Designing a minibinder for bacterial D,D-heptose 1,7-bisphosphate phosphatase

Target sequence: MPRAVFLDRDGVLIEDKHYLRHPDQVALLPGVPAGLERLLQAGFLPVVVSNQSGVGRGYFTEAEVDAVHARLQALLAARGIPLAHFYYCPHAPAKTPDEPGCACRKPAPGLILAAVSELGICLSDSYMIGDKRSDVGLGRAVGIPAILVTTGHGATELQRPGPTPDHVAADLDAAARWIVAREKARIRS

Starting binder sequence: MLSEKEFEEIFAEAFKEIKKYSGLPKSRASLLKVFYKIYRRYGKEEFERLFNILLEFFRSGEEEDY

Predicted structure:
């Protein structure tokens, strides 16, 4: 039963560009290939969980989101790194209490629930990495350790109130190093 | 272990409660199938734990979504 590392896309894997919609905008952040390789070697399944509210806002389509994911996958495959599992919420945030919310916009658990259901993930052995307090909130809600990276929005998010991360890391590779060290400590104990 | 139809019948009222509080425009039918797969793979206790997490999110989010 695979254990996962759930990853935000923007600000964790790729540069965060406001309402990114074109594959040519995809740029890997420093340390991302090394960090993902480290997680894969440790036996973790990388799973992307992201909010893509630009779809619900009418700024881009799900087909454009899929093209961005295909580009990201291709960039990593060129480095020998598989990334095959992408879950995203296309909804705009609810604007009033009378509007229906959704189960999948982070910190709602729906993206993780879908991944657990489809991939057979051992959630209790899994981790969450993100650059926003909503990522930390998601990890805490489902009972897994949450790491906040200071790439993307993470440094700004630390200056704001919100759920406390289990660890703060400089980037994805630093988060991956912390996960591996934590797993080694658990095995030795 | 319940069949999918039995699961839908037993938990139909609970899923209506979620819709009542927040609505699920994209994933209404998919959430039922998602939770049935969780129930089948992980058992009743894990299903109930994760379902209650989603339920409490909607109750809290309903008060704070503004």
């Amino acid at each position: 039963m695979p254990r996962a590392v759930f990853l935000d896309r923007d600000g964790v894997l790729i540069e965060d560009k406001h309402y990114l919609r074109h594959p040519d905008q995809v740029a890997l952040l420093p340390g991302v290939p090394a960090g993902l390789e480290r997680l894969l070697q440790a036996g973790f399944l990388p799973v992307v969980v992201s909010n893509q509210s630009g779809v619900g806002r009418g700024y881009f389509t799900e087909a454009e989101v899929d093209a961005v994911h295909a580009r990201l996958q291709a960039l990593l495959a060129a480095r020998g790194i598989p990334l095959a599992h992408f879950y995203y919420c296309p909804h705009a945030p609810a604007k009033t209490p009378d509007e229906p919310g959704c189960a999948c916009r982070k910190p709602a658990p729906g993206l993780i629930l879908a991944a657990v259901s489809e991939l057979g993930i051992c959630l209790s052995d899994s981790y969450m990495i993100g650059d926003k307090r909503s990522d930390v909130g998601l990890g805490r809600a489902v009972g897994i350790p949450a790491i906040l990276v200071t790439t993307g929005h993470g440094a700004t998010e630390l200056q704001r109130p919100g759920p406390t991360p289990d660890h703060v890391a400089a980037d994805l590779d630093a988060a991956a190093r912390w996960i591996v060290a934590r797993e080694k400590a658990r095995i030795r104990s | 272990m319940l069949s999918e139809k039995e699961f839908e019948e037993i938990f139909a009222e609970a899923f209506k409660e979620i819709k009542k509080y927040s609505g699920l425009p994209k994933s209404r039918a998919s959430l039922l199938k998602v939770f049935y797969k969780i129930y089948r793979r992980y058992g009743k206790e894990e299903f109930e734990r994760l379902f209650n997490i989603l339920l409490e999110f909607f109750r809290s989010g309903e008060e704070e979504d503004y």

All structures and binding outcomes here are computed predictions, and none is an experimental measurement.

1. Q: L50, in the binder's third helix, rests against the target's L113. Does L50Q sacrifice predicted binding strength? A: Yes, and by a large margin. The model can no longer place the binder on the target with confidence, so there are no new contacts to inspect. A likely reason is that glutamine brings a polar amide to a greasy spot, where it would shed water without finding hydrogen-bond partners. The starting design stays.

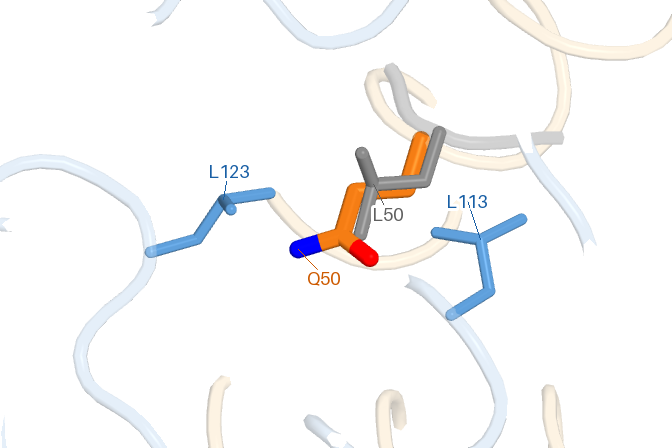
L50Q beside the target's L113 and L123, with the old side chain in gray, the new one in orange and target residues in blue. The close-ups each come from a single predicted structure, whose polar contacts are dashed; only those that persist from model to model count as bonds in the text.

2. Q: The binder's E62 lies in a loop and makes no consistent contact with the target. Does E62F leave predicted binding unchanged? A: Yes, essentially unchanged. The phenylalanine finds no lasting partner either. Elsewhere, binder Y21 picks up target G101, while binder Y42 loses its hydrogen bond to the backbone of target V116. An aromatic ring presumably offers little when it has no surface to settle against. The substitution is not kept.

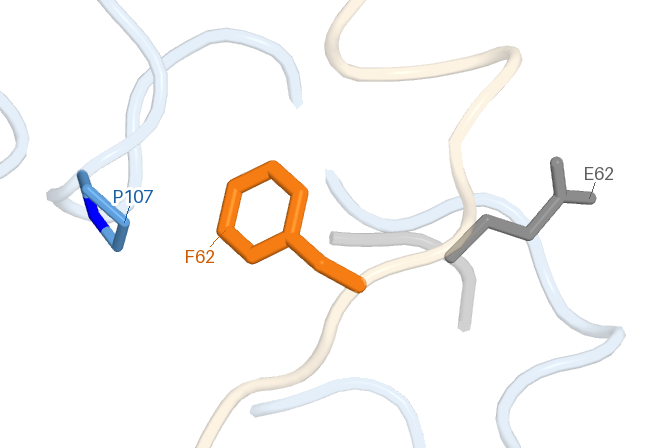
E62F near the target's P107, with the old binder overlaid on the new pose.

3. Q: I53, in the binder's third helix, touches the target's P109 and A141. Is the I53W variant predicted to be worse at binding than the best design so far? A: Yes, it is far worse, and no reliable binding arrangement emerges. Tryptophan is hydrophobic like isoleucine, but its rigid double ring is much larger. It probably cannot fit against these small target residues without pushing the helix away. I53 stays.

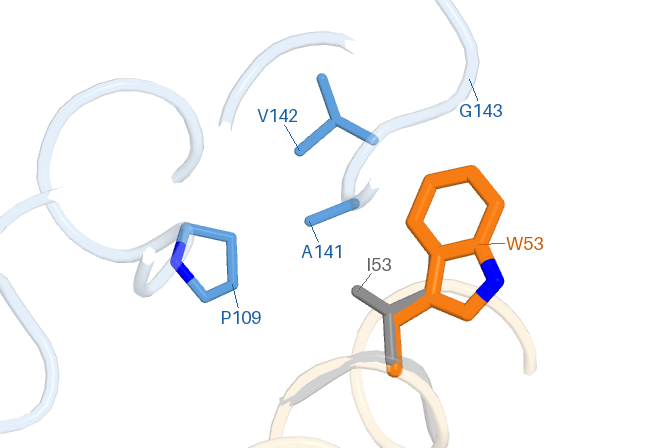
I53W with the target's P109, A141, V142 and G143.

4. Q: In the binder's second helix, K37 lies against target S117 and R41 against target G120. Is K37Y+R41A expected to be affinity-enhancing or affinity-reducing? A: It is expected to be strongly reducing, with the binder's position left uncertain. The pair replaces long, flexible, positively charged side chains with a bulky ring and a methyl group. Crowding at 37, lost reach at 41 or the change in charge could be responsible, and this variant cannot separate them. Both are discarded.

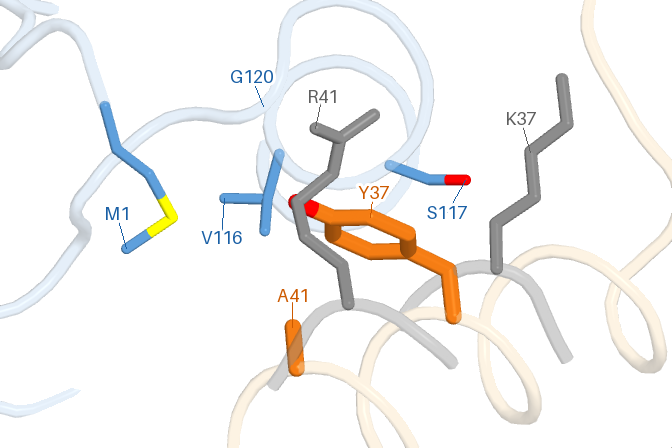
K37Y+R41A with the target's M1, V116, S117 and G120.

5. Q: E46, in the binder's third helix, only grazes the target's L123. Does E46D leave predicted binding intact? A: No, it impairs it severely, and the model finds no convincing complex. So faint a contact does not explain the result. Aspartate keeps the charge but is shorter and less comfortable in a helix, so the cost may lie in the binder's own structure. The starting design remains the best so far.

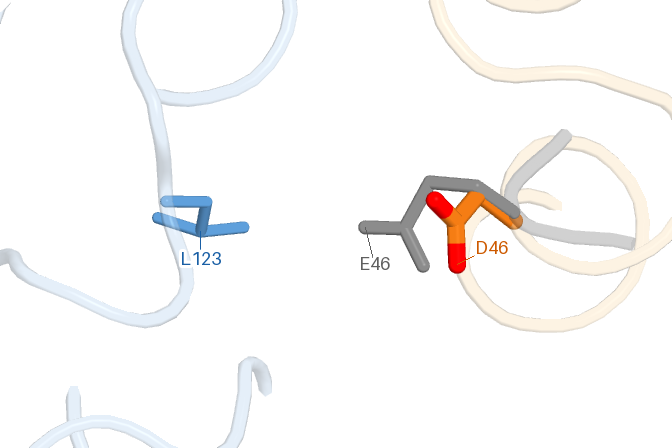
E46D next to the target's L123.

6. Q: Y42, in the binder's second helix, touches the target's M1, V116 and G120, and hydrogen-bonds to the backbone of V116, G120 and I121. Is Y42Q a neutral change as far as predicted binding goes? A: No, it's beneficial. Glutamine retains only the M1 contact and the bond to I121, but other parts of the binder engage. Its I38 now meets target V116, the backbone of its V34 hydrogen-bonds to target S117, and its Y21 touches target G101. The slimmer side chain may let the helix seat better while still reaching the target's backbone. Y42Q is carried forward.

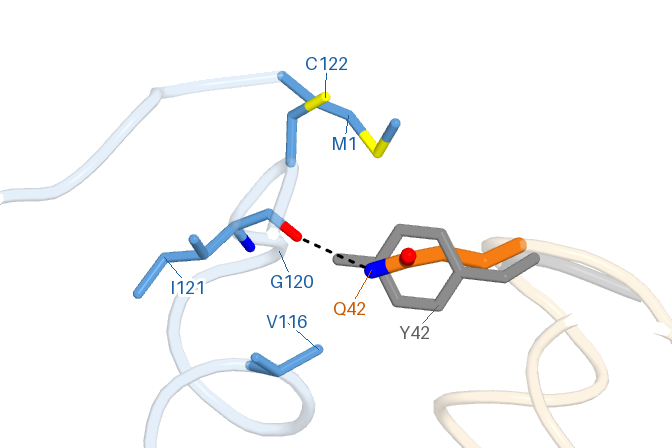
Y42Q with the target's M1, V116, G120, I121 and C122.

7. Q: The binder's new Q42 touches target M1 and hydrogen-bonds to the backbone of target I121. Does Q42T sacrifice predicted binding strength? A: Yes, heavily, and the binder no longer has a dependable placement. Tyrosine and glutamine both hold a polar group well out from the helix. Threonine is probably too short to reach I121, and its branching close to the backbone also suits a helix poorly. Q42 stays.

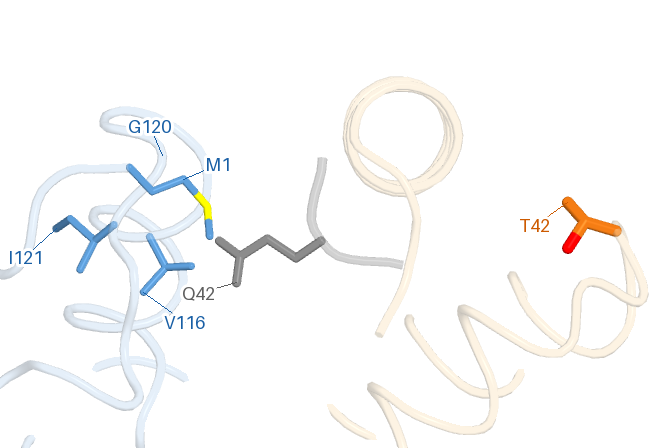
Q42T with the target's M1, V116, G120 and I121, the variant overlaid on the earlier design's pose.

8. Q: In the best design so far, binder L50 touches both L113 and L123 of the target. Does L50F leave predicted binding unchanged? A: No, it goes down sharply. The ring keeps both partners and adds target V116, and binder R41 gains a hydrogen bond to the backbone of target E118. However, binder R49 loses its bond to the backbone of target V142, and binder Y21 and I53 lose target G101 and A141, respectively. A broad, rigid ring may fit this patch awkwardly despite touching more of it. L50 is retained.

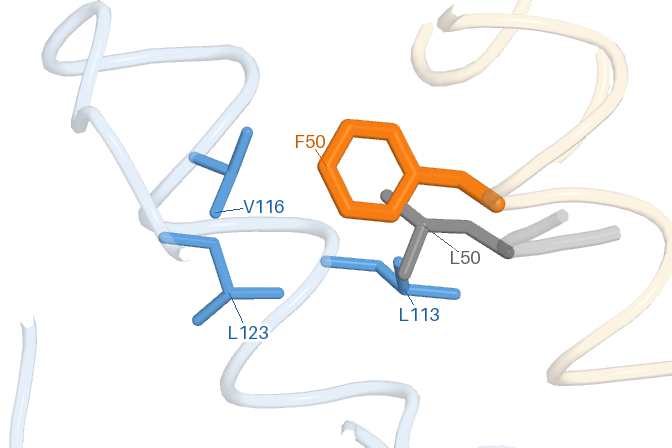
L50F among the target's L113, V116 and L123.

9. Q: Binder L50 is still in place against target L113 and L123. Is the L50M variant predicted to be worse at binding than the best design so far? A: No, it is about equivalent. Methionine reaches L113, V116 and L123, just as phenylalanine does, and binder V34 gains target A114. Binder Y21 loses target P100, and the links from binder R49 and I53 to target V142 and A141 disappear again, so losing those links is unlikely to explain the L50F result alone. Methionine's flexibility probably lets it adapt where a ring cannot. With no clear gain, leucine stays.

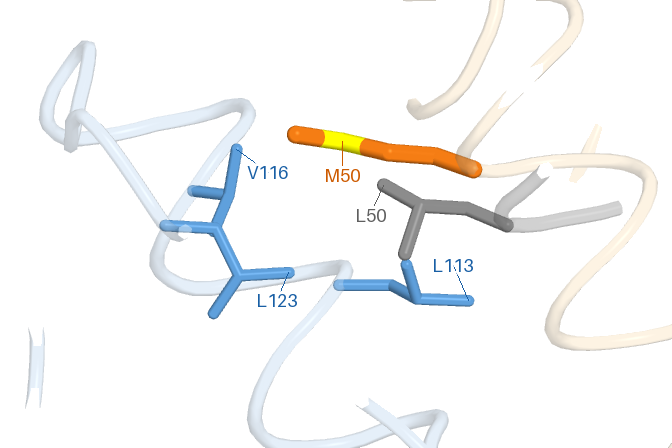
L50M among the target's L113, V116 and L123.

10. Q: In the binder's third helix, E46 brushes target L123, and F57 lies against target P107 and A108. Is E46K+F57H expected to be affinity-enhancing or affinity-reducing? A: It is expected to be reducing, by a wide margin. K46 now touches target M1, and H57 meets target A141 instead of its former partners. Binder Y21 loses target G101, and binder R49 loses its bond to target V142. The smaller, more polar histidine may cover the nonpolar loop poorly, but the charge reversal could also matter, since position 46 is sensitive even to aspartate. Neither is kept.

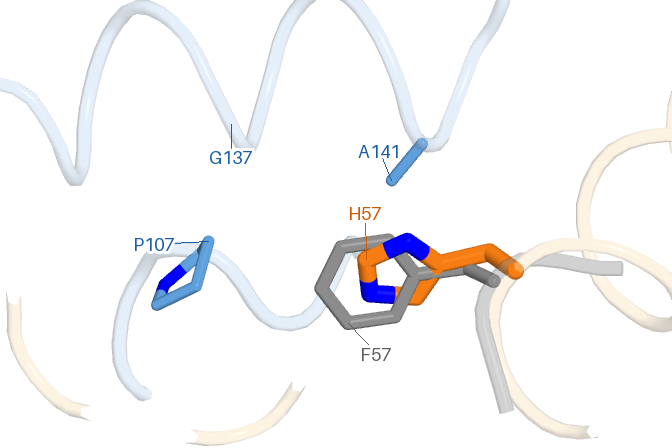
F57H with the target's P107, G137 and A141, the old binder overlaid on the new pose.

11. Q: Binder L50 sits against the target's leucines L113 and L123. Does L50R leave predicted binding intact? A: No, it impairs it badly, and the model cannot settle on a complex. Burying a charge among hydrocarbon side chains is costly, which is the likely problem. Taken with glutamine, phenylalanine and methionine, this suggests that the position needs a side chain that is both nonpolar and close to leucine in size. L50 stays.

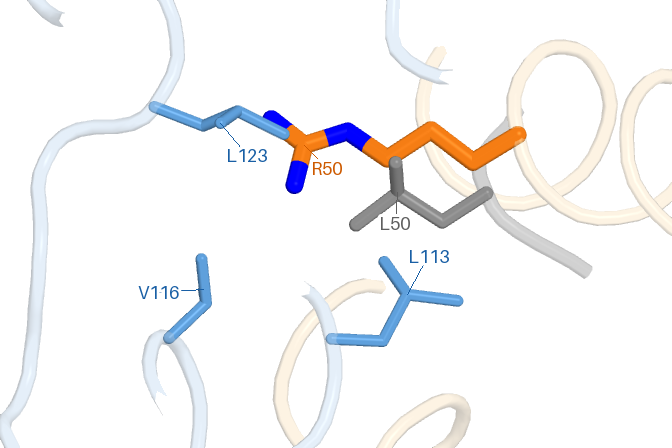
L50R beside the target's L113, V116 and L123.

12. Q: Y21, in a binder loop, touches target P100 and G101, while L54, in the third helix, touches target A103, P109 and L113. Is Y21N+L54F a neutral change for predicted binding? A: No, it's detrimental. N21 has no stable partner, F54 keeps only L113, and the binder shifts on the target. Binder L24, P25 and I53 lose their contacts with target G110, C104 and P109, respectively. Removing the ring at 21 may loosen the loop, and adding one at 54 may displace the helix, but their effects cannot be told apart. Both are dropped.

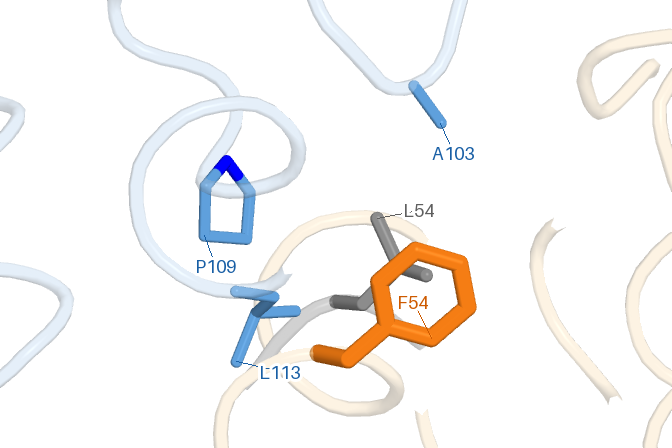
L54F with the target's A103, P109 and L113.

13. Q: Binder P25 nestles against the target's Y88, P90, C104 and L111, and binder Y66, in the terminal loop, touches target S134. Does P25L+Y66H sacrifice predicted binding strength? A: No, strength is roughly preserved. L25 touches target A114 instead, and H66 makes no consistent contact. Binder R41 gains a hydrogen bond to the backbone of target E118, while binder Y21 and L31 lose target P100 and A103. The contacts do not readily explain the even result, though these loops may be adaptable enough to compensate. The pair is not adopted.

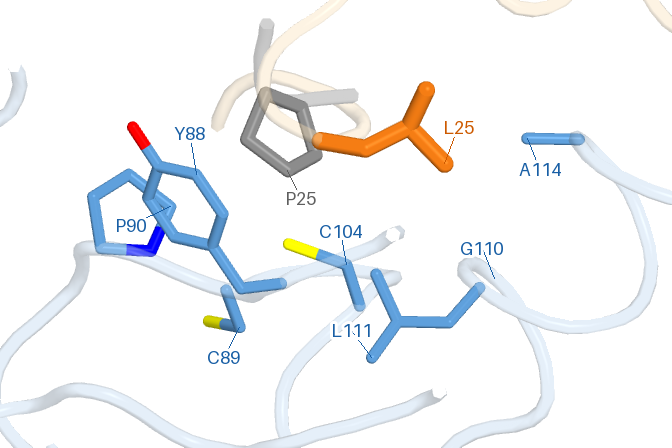
P25L with the target's Y88, C89, P90, C104, G110, L111 and A114.

14. Q: S27, in a binder loop, makes only glancing contact with target E118. Does S27K leave predicted binding unchanged? A: No, it goes up. The lysine forms salt bridges with the target's E62 and D66 and a hydrogen bond with its Y88. Its length and positive charge appear to put to use an acidic patch that serine cannot reach. S27K joins Y42Q in the best design so far.

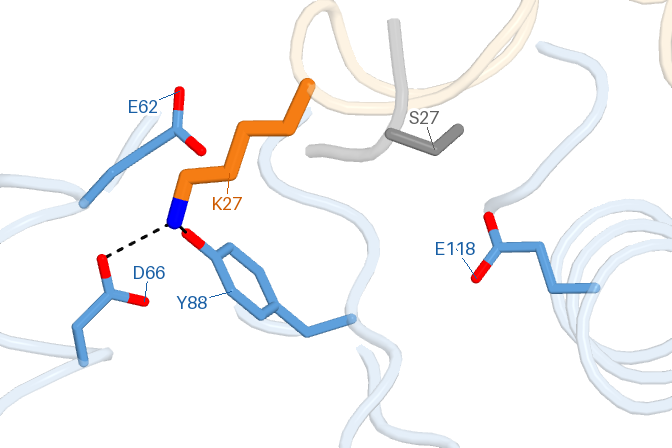
S27K with the target's E62, D66, Y88 and E118.

15. Q: F58, in the binder's third helix, rests on target C102 and A103, and E63, in the loop beyond, skims target A94, G101 and C102. Is the F58L+E63K variant predicted to be worse at binding than the best design so far? A: No, it is better. K63 lies against target A94 and hydrogen-bonds to the backbone of target E99. L58 only brushes C102 and A103, and binder I53 loses target P109. Lysine can donate a hydrogen bond to a backbone carbonyl, as charged glutamate cannot, which may account for the gain. Neither substitution is tested alone, however, so the credit belongs to the pair, and both are carried forward.

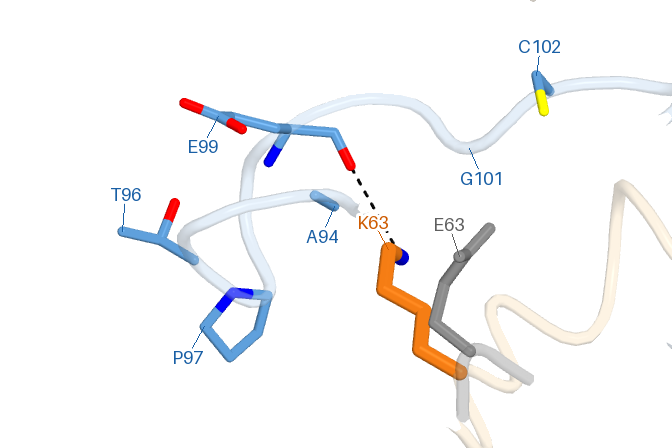
E63K with the target's A94, T96, P97, E99, G101 and C102.

16. Q: Binder K27 now forms a salt bridge with target D66 and both touches and hydrogen-bonds to target Y88, while binder R41 bonds to the backbone of target S117. Is K27E+R41K expected to be affinity-enhancing or affinity-reducing? A: It is expected to be reducing. K41 keeps the S117 bond, but E27 is left with just a faint contact with target H91. Binder S22 also loses target C102 and its backbone hydrogen bonds to target G101 and A103. Repulsion between glutamate and the acidic patch would fit the earlier gain from S27K, although a contribution from R41K cannot be excluded. Neither is kept.

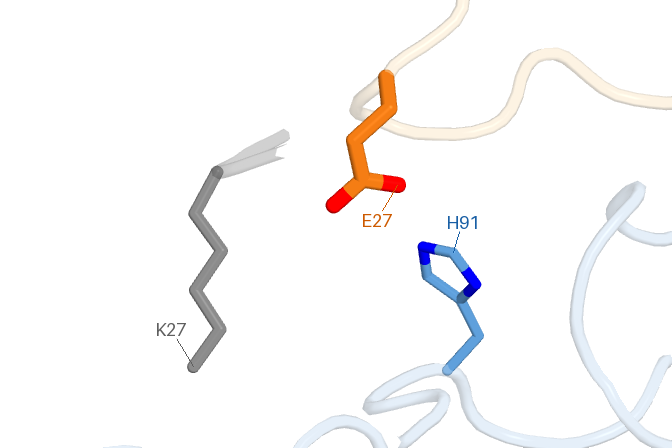
K27E near the target's H91, with the old binder overlaid on the new pose.

17. Q: F35, in the binder's second helix, presses against target L113. Does F35P leave predicted binding intact? A: No, it impairs it greatly, leaving no trustworthy model of the complex. Proline removes the aromatic surface and lacks the backbone NH needed for a helical hydrogen bond. It probably distorts the helix that also presents V34, K37 and I38 to the target. F35 stays.

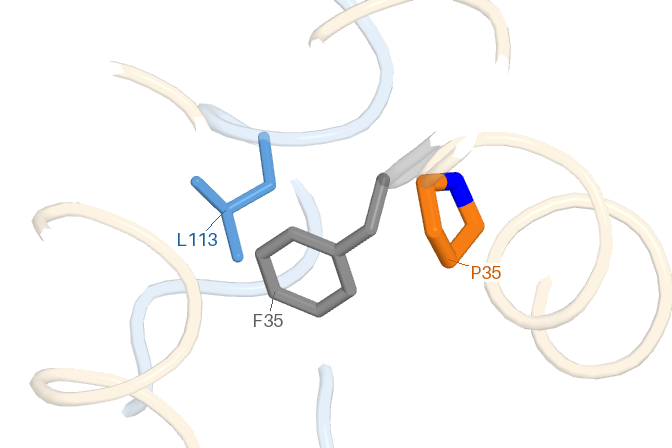
F35P beside the target's L113.

The best design overall is the variant from step 15, which carries S27K+Y42Q+F58L+E63K. It is predicted to bind far better than the starting design, and its interface is modelled with confidence.

Final binder sequence: MLSEKEFEEIFAEAFKEIKKYSGLPKKRASLLKVFYKIYRRQGKEEFERLFNILLEFLRSGEKEDY

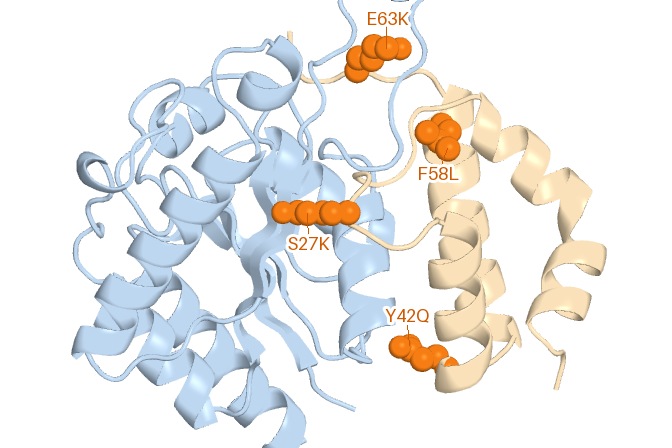
The whole final complex, with the target in pale blue, the binder in pale orange and side chains that differ from the start as orange spheres.

What does this target want from a binder? The predictions favor a closely fitted hydrophobic center around the target's L113, covered by binder V34, F35, L50 and L54. Binder I38 extends it to target V116, I53 to A141, and F57 to the loop from P107 to P109. Position 50 does best with leucine or methionine, and position 53 prefers isoleucine to tryptophan.

Around that center, the predictions favor polar side chains with enough reach: glutamine at binder position 42 for the backbone of target I121, and lysine at 27 for the acidic patch at target D66. Lysine at 63, reaching the backbone of target E99, is favored together with leucine at 58. The final model also pairs binder R28 with target E118, binder D65 with target R105, and the backbone of binder S22 with target G101 and A103, though none of these binder positions is varied.

The predictions argue against polar or charged residues at binder position 50, bulky rings at 50 or 53, proline at 35, and shortening to threonine at 42 or aspartate at 46. A negative charge at 27 also looks unfavorable, although that evidence comes from a paired substitution.